Scientist: The target is UPF0178 protein BA_3063/GBAA_3063/BAS2849.

Target sequence: MKIYVDADACPVKDVIIFEATKAEIPVILVTSFSHYSNAEQPKGVETIYVDSGADAADYRIMQLAQKEDLIVTQDYGLASLALAKGCIVLHHKGYKYTNENIEQLLQTRYLSAMVRKSGKRTKGPKPFTAEDKEKFRALFKSMIAL

Starting antibody Fv: VH: EVQLQESGAELMKPGASVKISCKATGYNVVDYVMEWIKQRPGHSLEWIGEIFQSLKAAYYNEKVKGKVTFTADASSNTAYMQLSSLTSEDSAVYYCARSSKDNKYWGQGTTLTVSS VL: DIELTQSPATLSVTPGDSVSLSCRASQSVDRELHWYQQKSHESPRLLIKYATTLISGIPSRFSGSGSGTDFTLSINSVETEDFGVYFCQQDLLKVSTFGGGTKLDIK

Backbone model:
Amino acid sequence: MKIYVDADACPVKDVIIFEATKAEIPVILVTSFSHYSNAEQPKGVETIYVDSGADAADYRIMQLAQKEDLIVTQDYGLASLALAKGCIVLHHKGYKYTNENIEQLLQTRYLSAMVRKSGKRTKGPKPFTAEDKEKFRALFKSMIAL
Amino acid sequence: EVQLQESGAELMKPGASVKISCKATGYNVVDYVMEWIKQRPGHSLEWIGEIFQSLKAAYYNEKVKGKVTFTADASSNTAYMQLSSLTSEDSAVYYCARSSKDNKYWGQGTTLTVSS
Amino acid sequence: DIELTQSPATLSVTPGDSVSLSCRASQSVDRELHWYQQKSHESPRLLIKYATTLISGIPSRFSGSGSGTDFTLSINSVETEDFGVYFCQQDLLKVSTFGGGTKLDIK
Repeated sequence: MKIYVDADACPVKDVIIFEATKAEIPVILVTSFSHYSNAEQPKGVETIYVDSGADAADYRIMQLAQKEDLIVTQDYGLASLALAKGCIVLHHKGYKYTNENIEQLLQTRYLSAMVRKSGKRTKGPKPFTAEDKEKFRALFKSMIAL
Repeated sequence: EVQLQESGAELMKPGASVKISCKATGYNVVDYVMEWIKQRPGHSLEWIGEIFQSLKAAYYNEKVKGKVTFTADASSNTAYMQLSSLTSEDSAVYYCARSSKDNKYWGQGTTLTVSS
Repeated sequence: DIELTQSPATLSVTPGDSVSLSCRASQSVDRELHWYQQKSHESPRLLIKYATTLISGIPSRFSGSGSGTDFTLSINSVETEDFGVYFCQQDLLKVSTFGGGTKLDIK
């Protein structure tokens, strides 16, 4: 198993690195060059930089990820593709993408876009909380066990 | 070949501070999570917390927040646990431990006695 | 915090007997449960990780089962070296916890 993280806006990178290092599972952070950092990464963590552009990280992750690898992303399009490849796919808010729920998530995104096109405002995403982080930690640890 | 060697037994007075060391061999202490566990005589094991120095991350059991501080030093390859404001409730054996993919490595334990 | 309740507190057996030790969690810990053996005046020794995975070098007479809230450590044909205290640990949440222990004594 390897872990791929769509890292540009991932609020749980510290949790992923911490728990994956305990399990000795490699972590690959995929991020754009616009977020380049000289910061050292712990042993077992690699950063892959991609060009700044729509879906560049998604494309790179899908090239590298194999069946039974774990992917952390907030992008439903990437999640759908990764599920089809047989990956374990997690959202940073502490839920697992499934073939069943991905259809509902995509429909909700479509309806929200239609409301915005009508000139009505939708609520933005809720802020990421400490409770969300702990929910993700518990889920992530259970997925990397065995 | 992973080994953890803890500092020797400590006899302390109430209100003092103590720093227990855990020297690692066979790996770099800052590259892995180090756990600290307490065991009072006749009691179960109590998880105190853990440190991952390369992330500058430490997590503590809420019960010891403000009493315990973890550090690690790459040059000496040694992790440390400092306990402050010692009471008789702090009299215990203290273990450092490191989990790996295949096993868990433990220090030999440091006996702390706090005597009024 | 997740509480772990071990039973029985003490179990007296003769070498050659087969035994089962119970650990019950106050809420689901999924498979994040580990078993340790501690002999008198020694550090704990990991026996089983993730409920069922036997650690390399541990005798095959040890096995683990369960998931969620109910877990069992089994020892087939207890040997004299197996006497000591057994602890379960959960590591699912940020705060890890241990059970109270089961003492395995010679009858």

Colleague: All structures and mutation effects here are inferred from a model's predictions, not measured.

Scientist: Numbering each chain sequentially, with H: for heavy, L: for light and no prefix for the target, what about H:Ser54 to Leu with H:Leu55 to Phe? The serine rests against Pro42, the leucine against Ile17 and Phe18.

Colleague: The modelled interaction gets much weaker, with no reliable placement of the antibody. Both replacements are larger and may crowd this patch, though their effects can't be separated.

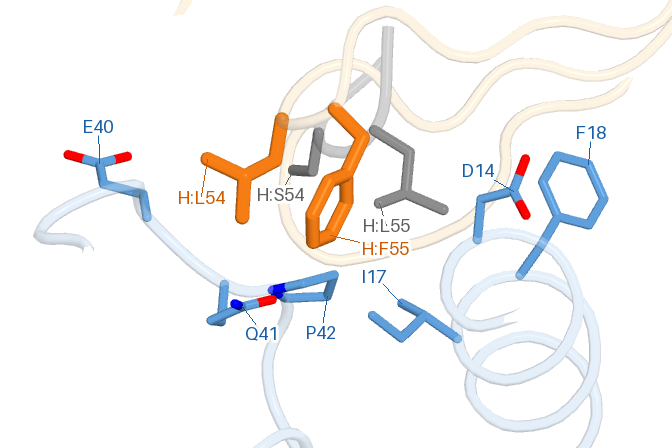
H:Ser54 to Leu and H:Leu55 to Phe near Ile17, Phe18 and Pro42, with old side chains gray, new ones orange and target residues blue. Here and below, any dashes link polar atoms that lie close in one sampled model; the text goes by what most predictions agree on, which may be fewer bonds.

Scientist: H:Val33 lies against Phe18 and Lys22. What does H:Val33 to Ile do?

Colleague: It brings a large predicted loss, and the model can't settle on a complex. Isoleucine adds just one carbon, which suggests very little spare room.

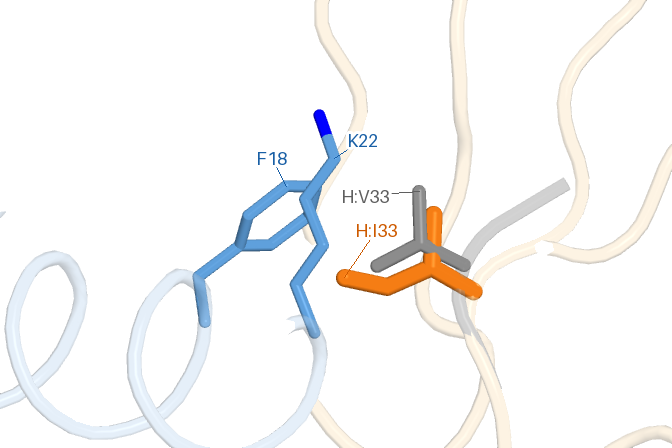
H:Val33 to Ile beside Phe18 and Lys22.

Scientist: How about L:Tyr50 to Ala with L:Leu92 to Tyr? The originals touch Ala145 and Ala138, respectively.

Colleague: Predicted binding is weaker. The new tyrosine still meets Ala138, but the alanine makes no consistent contact. Losing the ring against Ala145 is a plausible cause, although neither mutation is isolated.

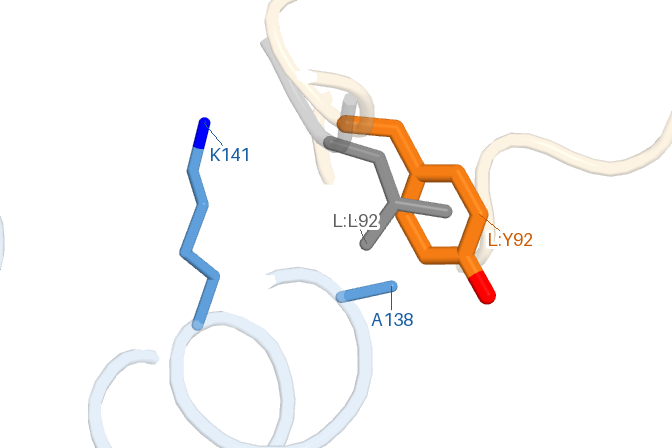
L:Leu92 to Tyr near Ala138 and Lys141.

Scientist: And H:Phe52 to Trp, where the ring contacts Phe18, Thr21 and Pro42?

Colleague: That candidate is far less likely to bind, by the model. No dependable arrangement emerges; perhaps the double ring is too wide to fit among those residues.

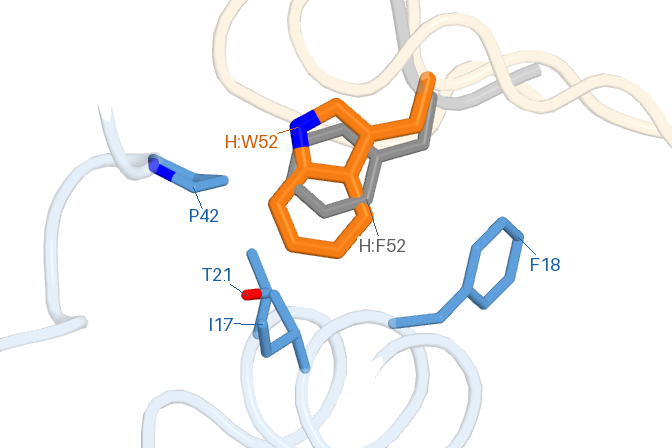
H:Phe52 to Trp, overlaid on the earlier pose, with Phe18, Thr21 and Pro42.

Scientist: Take H:Val33 to Leu with L:Leu93 to Asn. The valine sits on Phe18 and Lys22, while L:Leu93 grazes Arg137, Ala138 and Lys141.

Colleague: The pair is predicted to be very harmful, leaving the docking uncertain. That fits crowding at H:33, but the light-chain mutation could contribute.

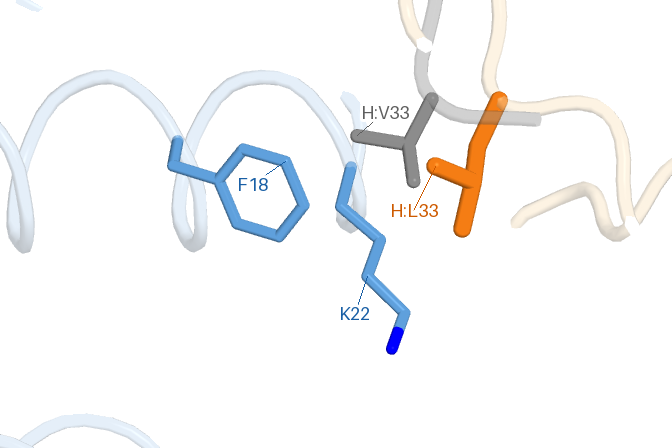
H:Val33 to Leu beside Phe18 and Lys22.

Scientist: What of H:Glu50 to Trp with L:Tyr50 to Leu? The glutamate touches Phe18 and forms a salt bridge with Lys22, though it lies near the like-charged Glu19. The tyrosine contacts Ala145.

Colleague: Predicted binding is much weaker, with no trustworthy complex to inspect. Losing the salt bridge, adding bulk or removing the tyrosine ring may outweigh any relief from repulsion.

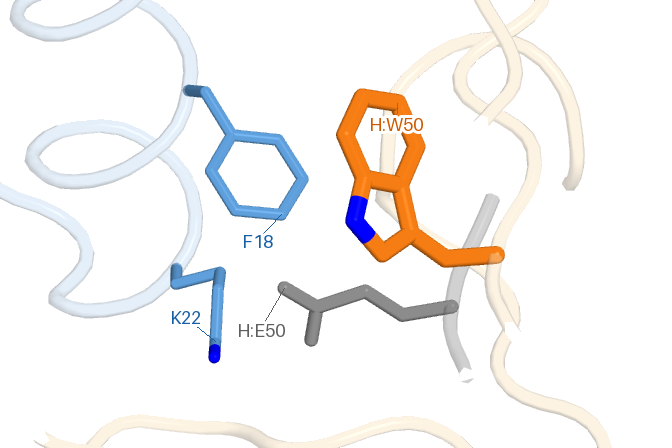
H:Glu50 to Trp near Phe18 and Lys22.

Scientist: H:Tyr59 also leans on Phe18. How does H:Tyr59 to Trp fare?

Colleague: It gives a large predicted loss, and the antibody finds no definite position. Being aromatic is apparently not enough; ring shape or the hydroxyl may matter.

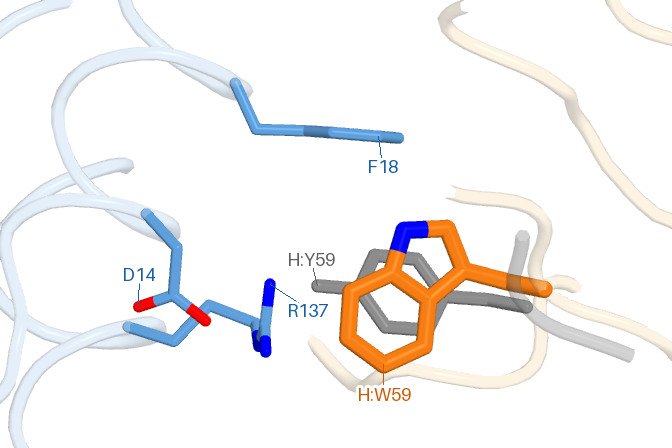
H:Tyr59 to Trp with Asp14, Phe18 and Arg137.

Scientist: Suppose H:Val33 to Leu, next to Phe18 and Lys22, comes with L:Thr53 to Phe, where the threonine just brushes Leu146?

Colleague: The modelled interaction gets far weaker, and its geometry is unresolved. Every candidate enlarging H:Val33 has this result, so I suspect that position, without clearing the phenylalanine. The starting design remains the current lead.

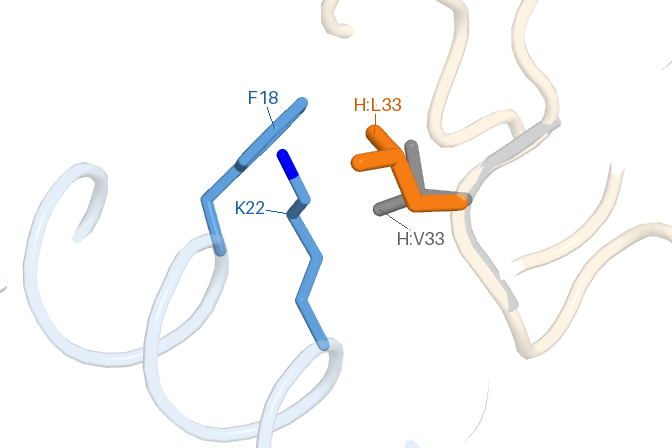
H:Val33 to Leu, overlaid on the earlier pose, with Phe18 and Lys22.

Scientist: What about L:Val95 to Pro? The valine has no consistent target contact.

Colleague: That is a predicted gain, and it becomes the current lead. Proline makes no steady contact either, but neighbouring L:Lys94 leaves Glu134 and forms a salt bridge with Glu19, while approaching the positive Arg137. Proline restricts the backbone, so it may favor a better-fitting loop shape.

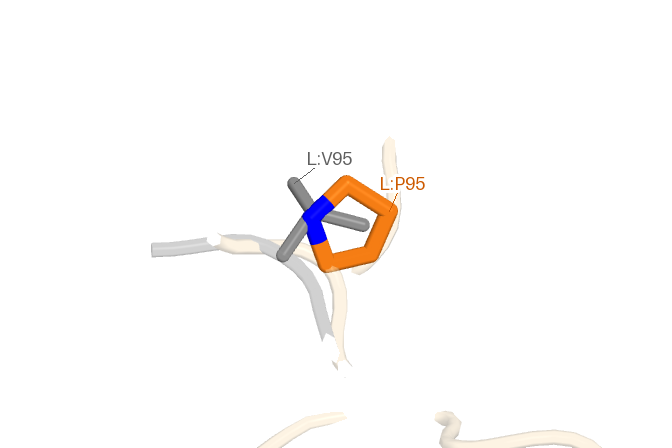
L:Val95 to Pro, with no target residue close enough to draw.

Scientist: Consider H:Met34 to Val, L:Thr53 to Asn and L:Lys94 to Leu together. The first two positions now lack steady contacts; the lysine pairs with Glu19 and presses against Arg137.

Colleague: Predicted binding is stronger, so all three join the proline in the current lead. The leucine lies against Arg137, the asparagine skims Leu146, and the valine has no stable contact. L:Arg31 also gains a hydrogen bond to the Ala145 backbone. Packing against Arg137 without repulsion may be worth more than the lost salt bridge, but no single mutation can take the credit.

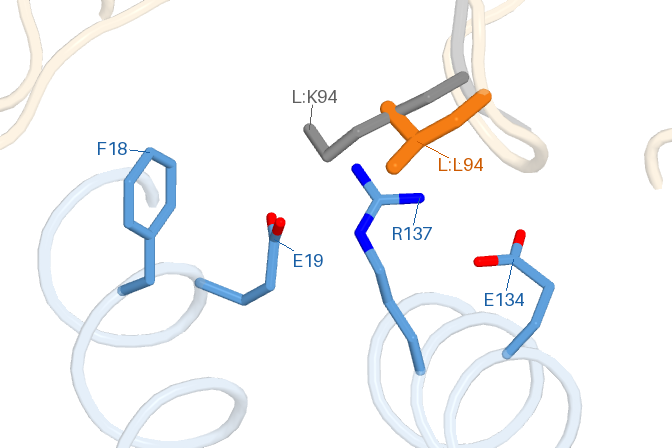
L:Lys94 to Leu near Glu19, Glu134 and Arg137.

Scientist: And H:Lys56 to Gly, H:Ser99 to Gln and H:Ser100 to Gly? The lysine has no regular partner. Both serines graze Lys22, and H:Ser100 also grazes Glu24.

Colleague: Together they are predicted to be harmless, but bring no gain and aren't kept. The glancing contacts persist, while H:Ser54 loses its packing against Pro42. The three side chains probably contribute little.

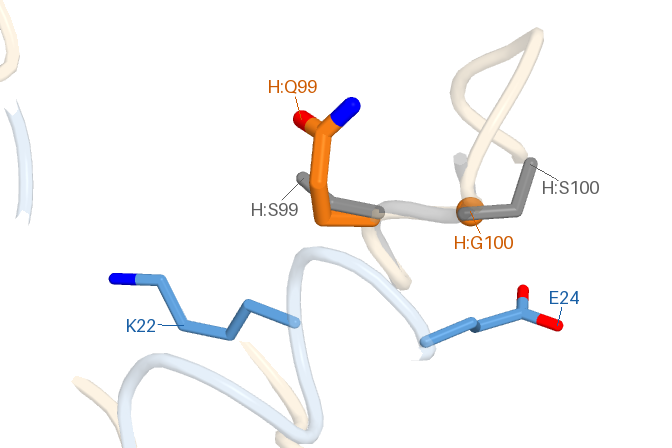
H:Ser99 to Gln and H:Ser100 to Gly near Lys22 and Glu24.

Scientist: H:Arg98 forms a salt bridge with Glu24. What happens with H:Arg98 to Tyr?

Colleague: Predicted binding is about the same, and the current lead stays. Tyrosine makes no lasting contact, and the bond from L:Arg31 to Ala145 disappears too. The contacts don't explain why those losses cost so little.

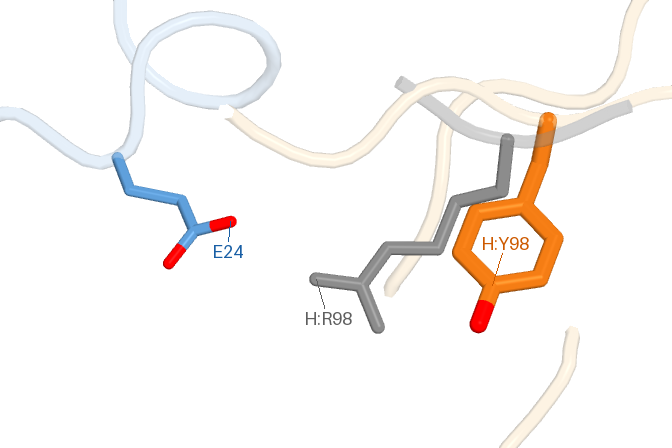
H:Arg98 to Tyr beside Glu24.

Scientist: How about H:Asp31 to Leu, H:Ser100 to Tyr and L:Leu92 to Arg? The aspartate meets Lys43, and the serine brushes Lys22 and Glu24. The leucine touches Ala138, with a backbone hydrogen bond to Arg137.

Colleague: By the model, this candidate is much less likely to bind, and it has no convincing bound arrangement. Arginine near Arg137 and Lys141 could be repelled, but the lost negative charge or bulky tyrosine could also be responsible.

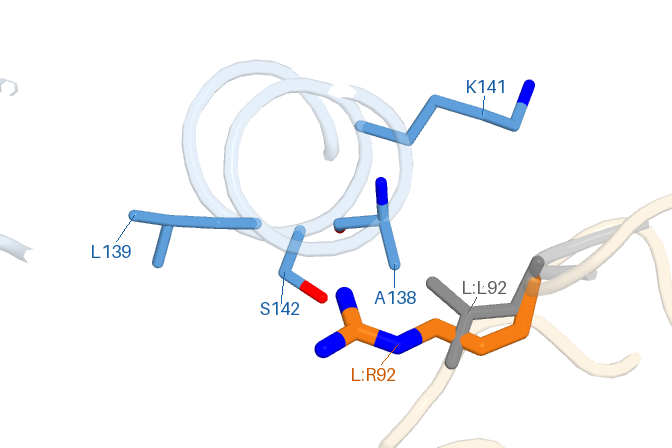
L:Leu92 to Arg, overlaid on the earlier pose, near Ala138 and Lys141.

Scientist: What of H:Ser54 to Asn with L:Asp91 to Trp? The serine contacts Pro42, and the aspartate has a backbone hydrogen bond to Lys141.

Colleague: There is a large predicted loss. Tryptophan keeps that bond and reaches Lys22, but asparagine hardly meets Pro42, and L:Leu92 loses its bond to Arg137. Removing a negative charge beside Lys141 may hurt, as may enlarging H:Ser54.

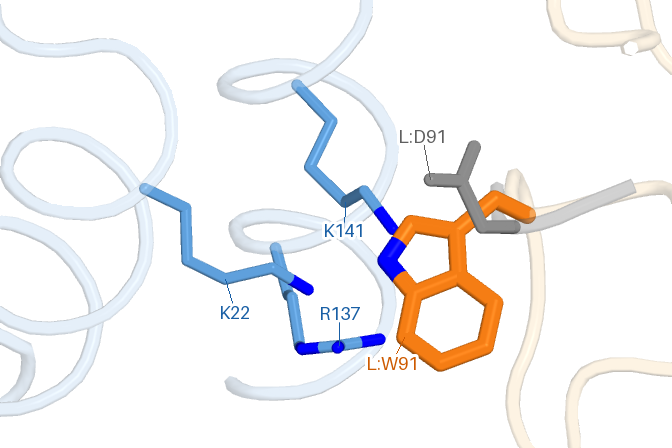
L:Asp91 to Trp with Lys22, Arg137 and Lys141.

Scientist: And H:Ser99 to Leu alone, where the serine only skims Lys22?

Colleague: The modelled interaction is essentially unchanged, so the serine stays. Leucine also only skims Lys22, and H:Phe52 loses a contact with Ile17. As with glutamine, the longer side chain seems to find nothing more to grip.

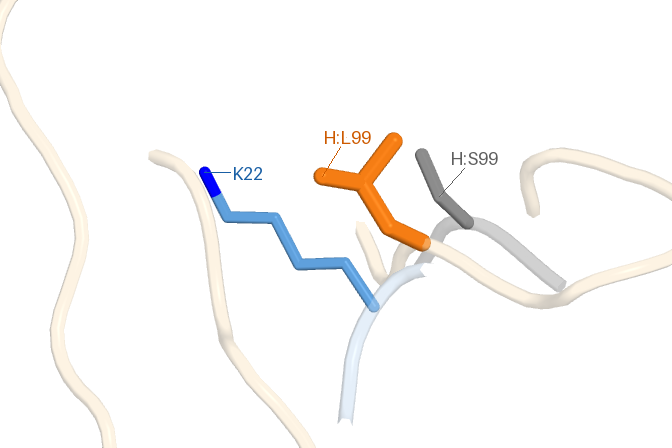
H:Ser99 to Leu beside Lys22.

Scientist: Take H:Tyr32 to Ile with L:Glu32 to Leu. The tyrosine rests on Glu24, the glutamate on Lys141.

Colleague: The modelled interaction gets stronger, and both enter the current lead. Isoleucine merely brushes Thr21, while leucine packs against Lys141 and Ser142. A lysine's long hydrocarbon stem can suit a nonpolar neighbour, which may explain the gain, though either mutation could be responsible.

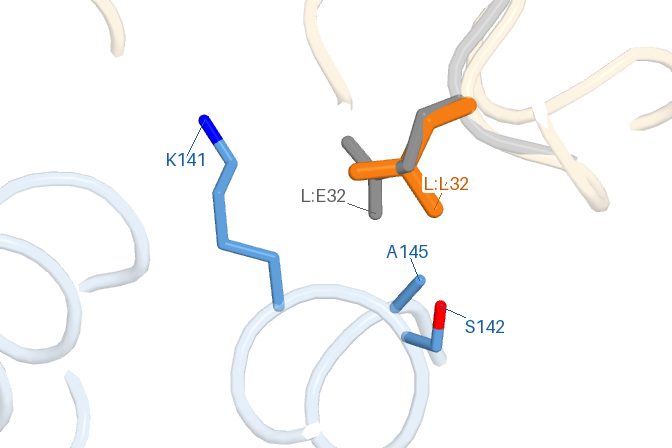
L:Glu32 to Leu near Lys141, Ser142 and Ala145.

Scientist: L:Leu92 sits against Ala138. What does L:Leu92 to Ile do?

Colleague: It is predicted to be neutral and isn't carried forward. Isoleucine keeps the Ala138 contact, so either similarly sized nonpolar residue seems to serve.

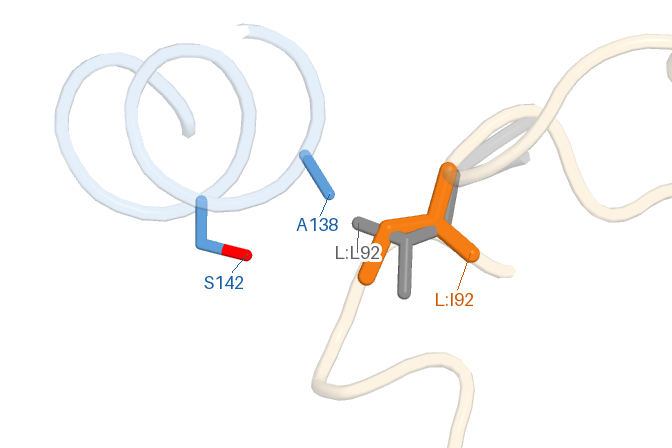
L:Leu92 to Ile near Ala138 and Ser142.

Scientist: Which design comes out best overall?

Colleague: The one carrying H:Tyr32 to Ile, H:Met34 to Val, L:Glu32 to Leu, L:Thr53 to Asn, L:Lys94 to Leu and L:Val95 to Pro. Its predicted binding is far stronger than the starting design's, and its interface is modelled with confidence.

Final sequence: VH: EVQLQESGAELMKPGASVKISCKATGYNVVDIVVEWIKQRPGHSLEWIGEIFQSLKAAYYNEKVKGKVTFTADASSNTAYMQLSSLTSEDSAVYYCARSSKDNKYWGQGTTLTVSS VL: DIELTQSPATLSVTPGDSVSLSCRASQSVDRLLHWYQQKSHESPRLLIKYATNLISGIPSRFSGSGSGTDFTLSINSVETEDFGVYFCQQDLLLPSTFGGGTKLDIK

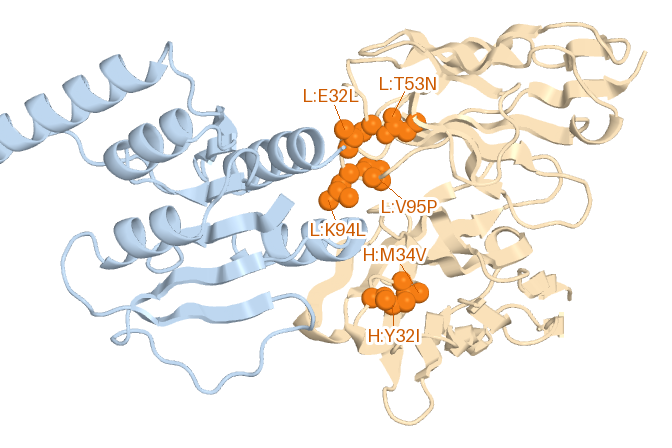
The final complex, with the target pale blue, the binder pale orange and side chains that differ from the start as orange spheres.

Scientist: So what does this target want from a binder?

Colleague: The predictions favor a close fit around Phe18, made by small H:Val33 and H:Ala57, aliphatic H:Leu55, and aromatic H:Phe52 and H:Tyr59. Alongside them, acidic H:Glu50 pairs with Lys22, and small H:Ser54 meets Pro42. H:Lys101 and H:Arg98 engage Glu24, though the arginine appears replaceable.

From Arg137 to Ser142, they favor medium-sized nonpolar side chains at L:32, L:92 and L:94, with proline at L:95 and acidic L:Asp91 pairing with Lys141. The L:Tyr50 ring covers Ala145 and Leu146, while L:Asp30 hydrogen-bonds to Ser142, and L:Arg31 and L:Asn53 to the backbones of Ala145 and Leu146. Several of these preferences rest on combined mutations or on contacts alone.

The clearest thing to avoid, by the model, is extra bulk around Phe18, even one carbon at H:33. More tentatively, avoid positive side chains near Arg137 and Lys141, and large rings in place of H:Glu50 or L:Asp91.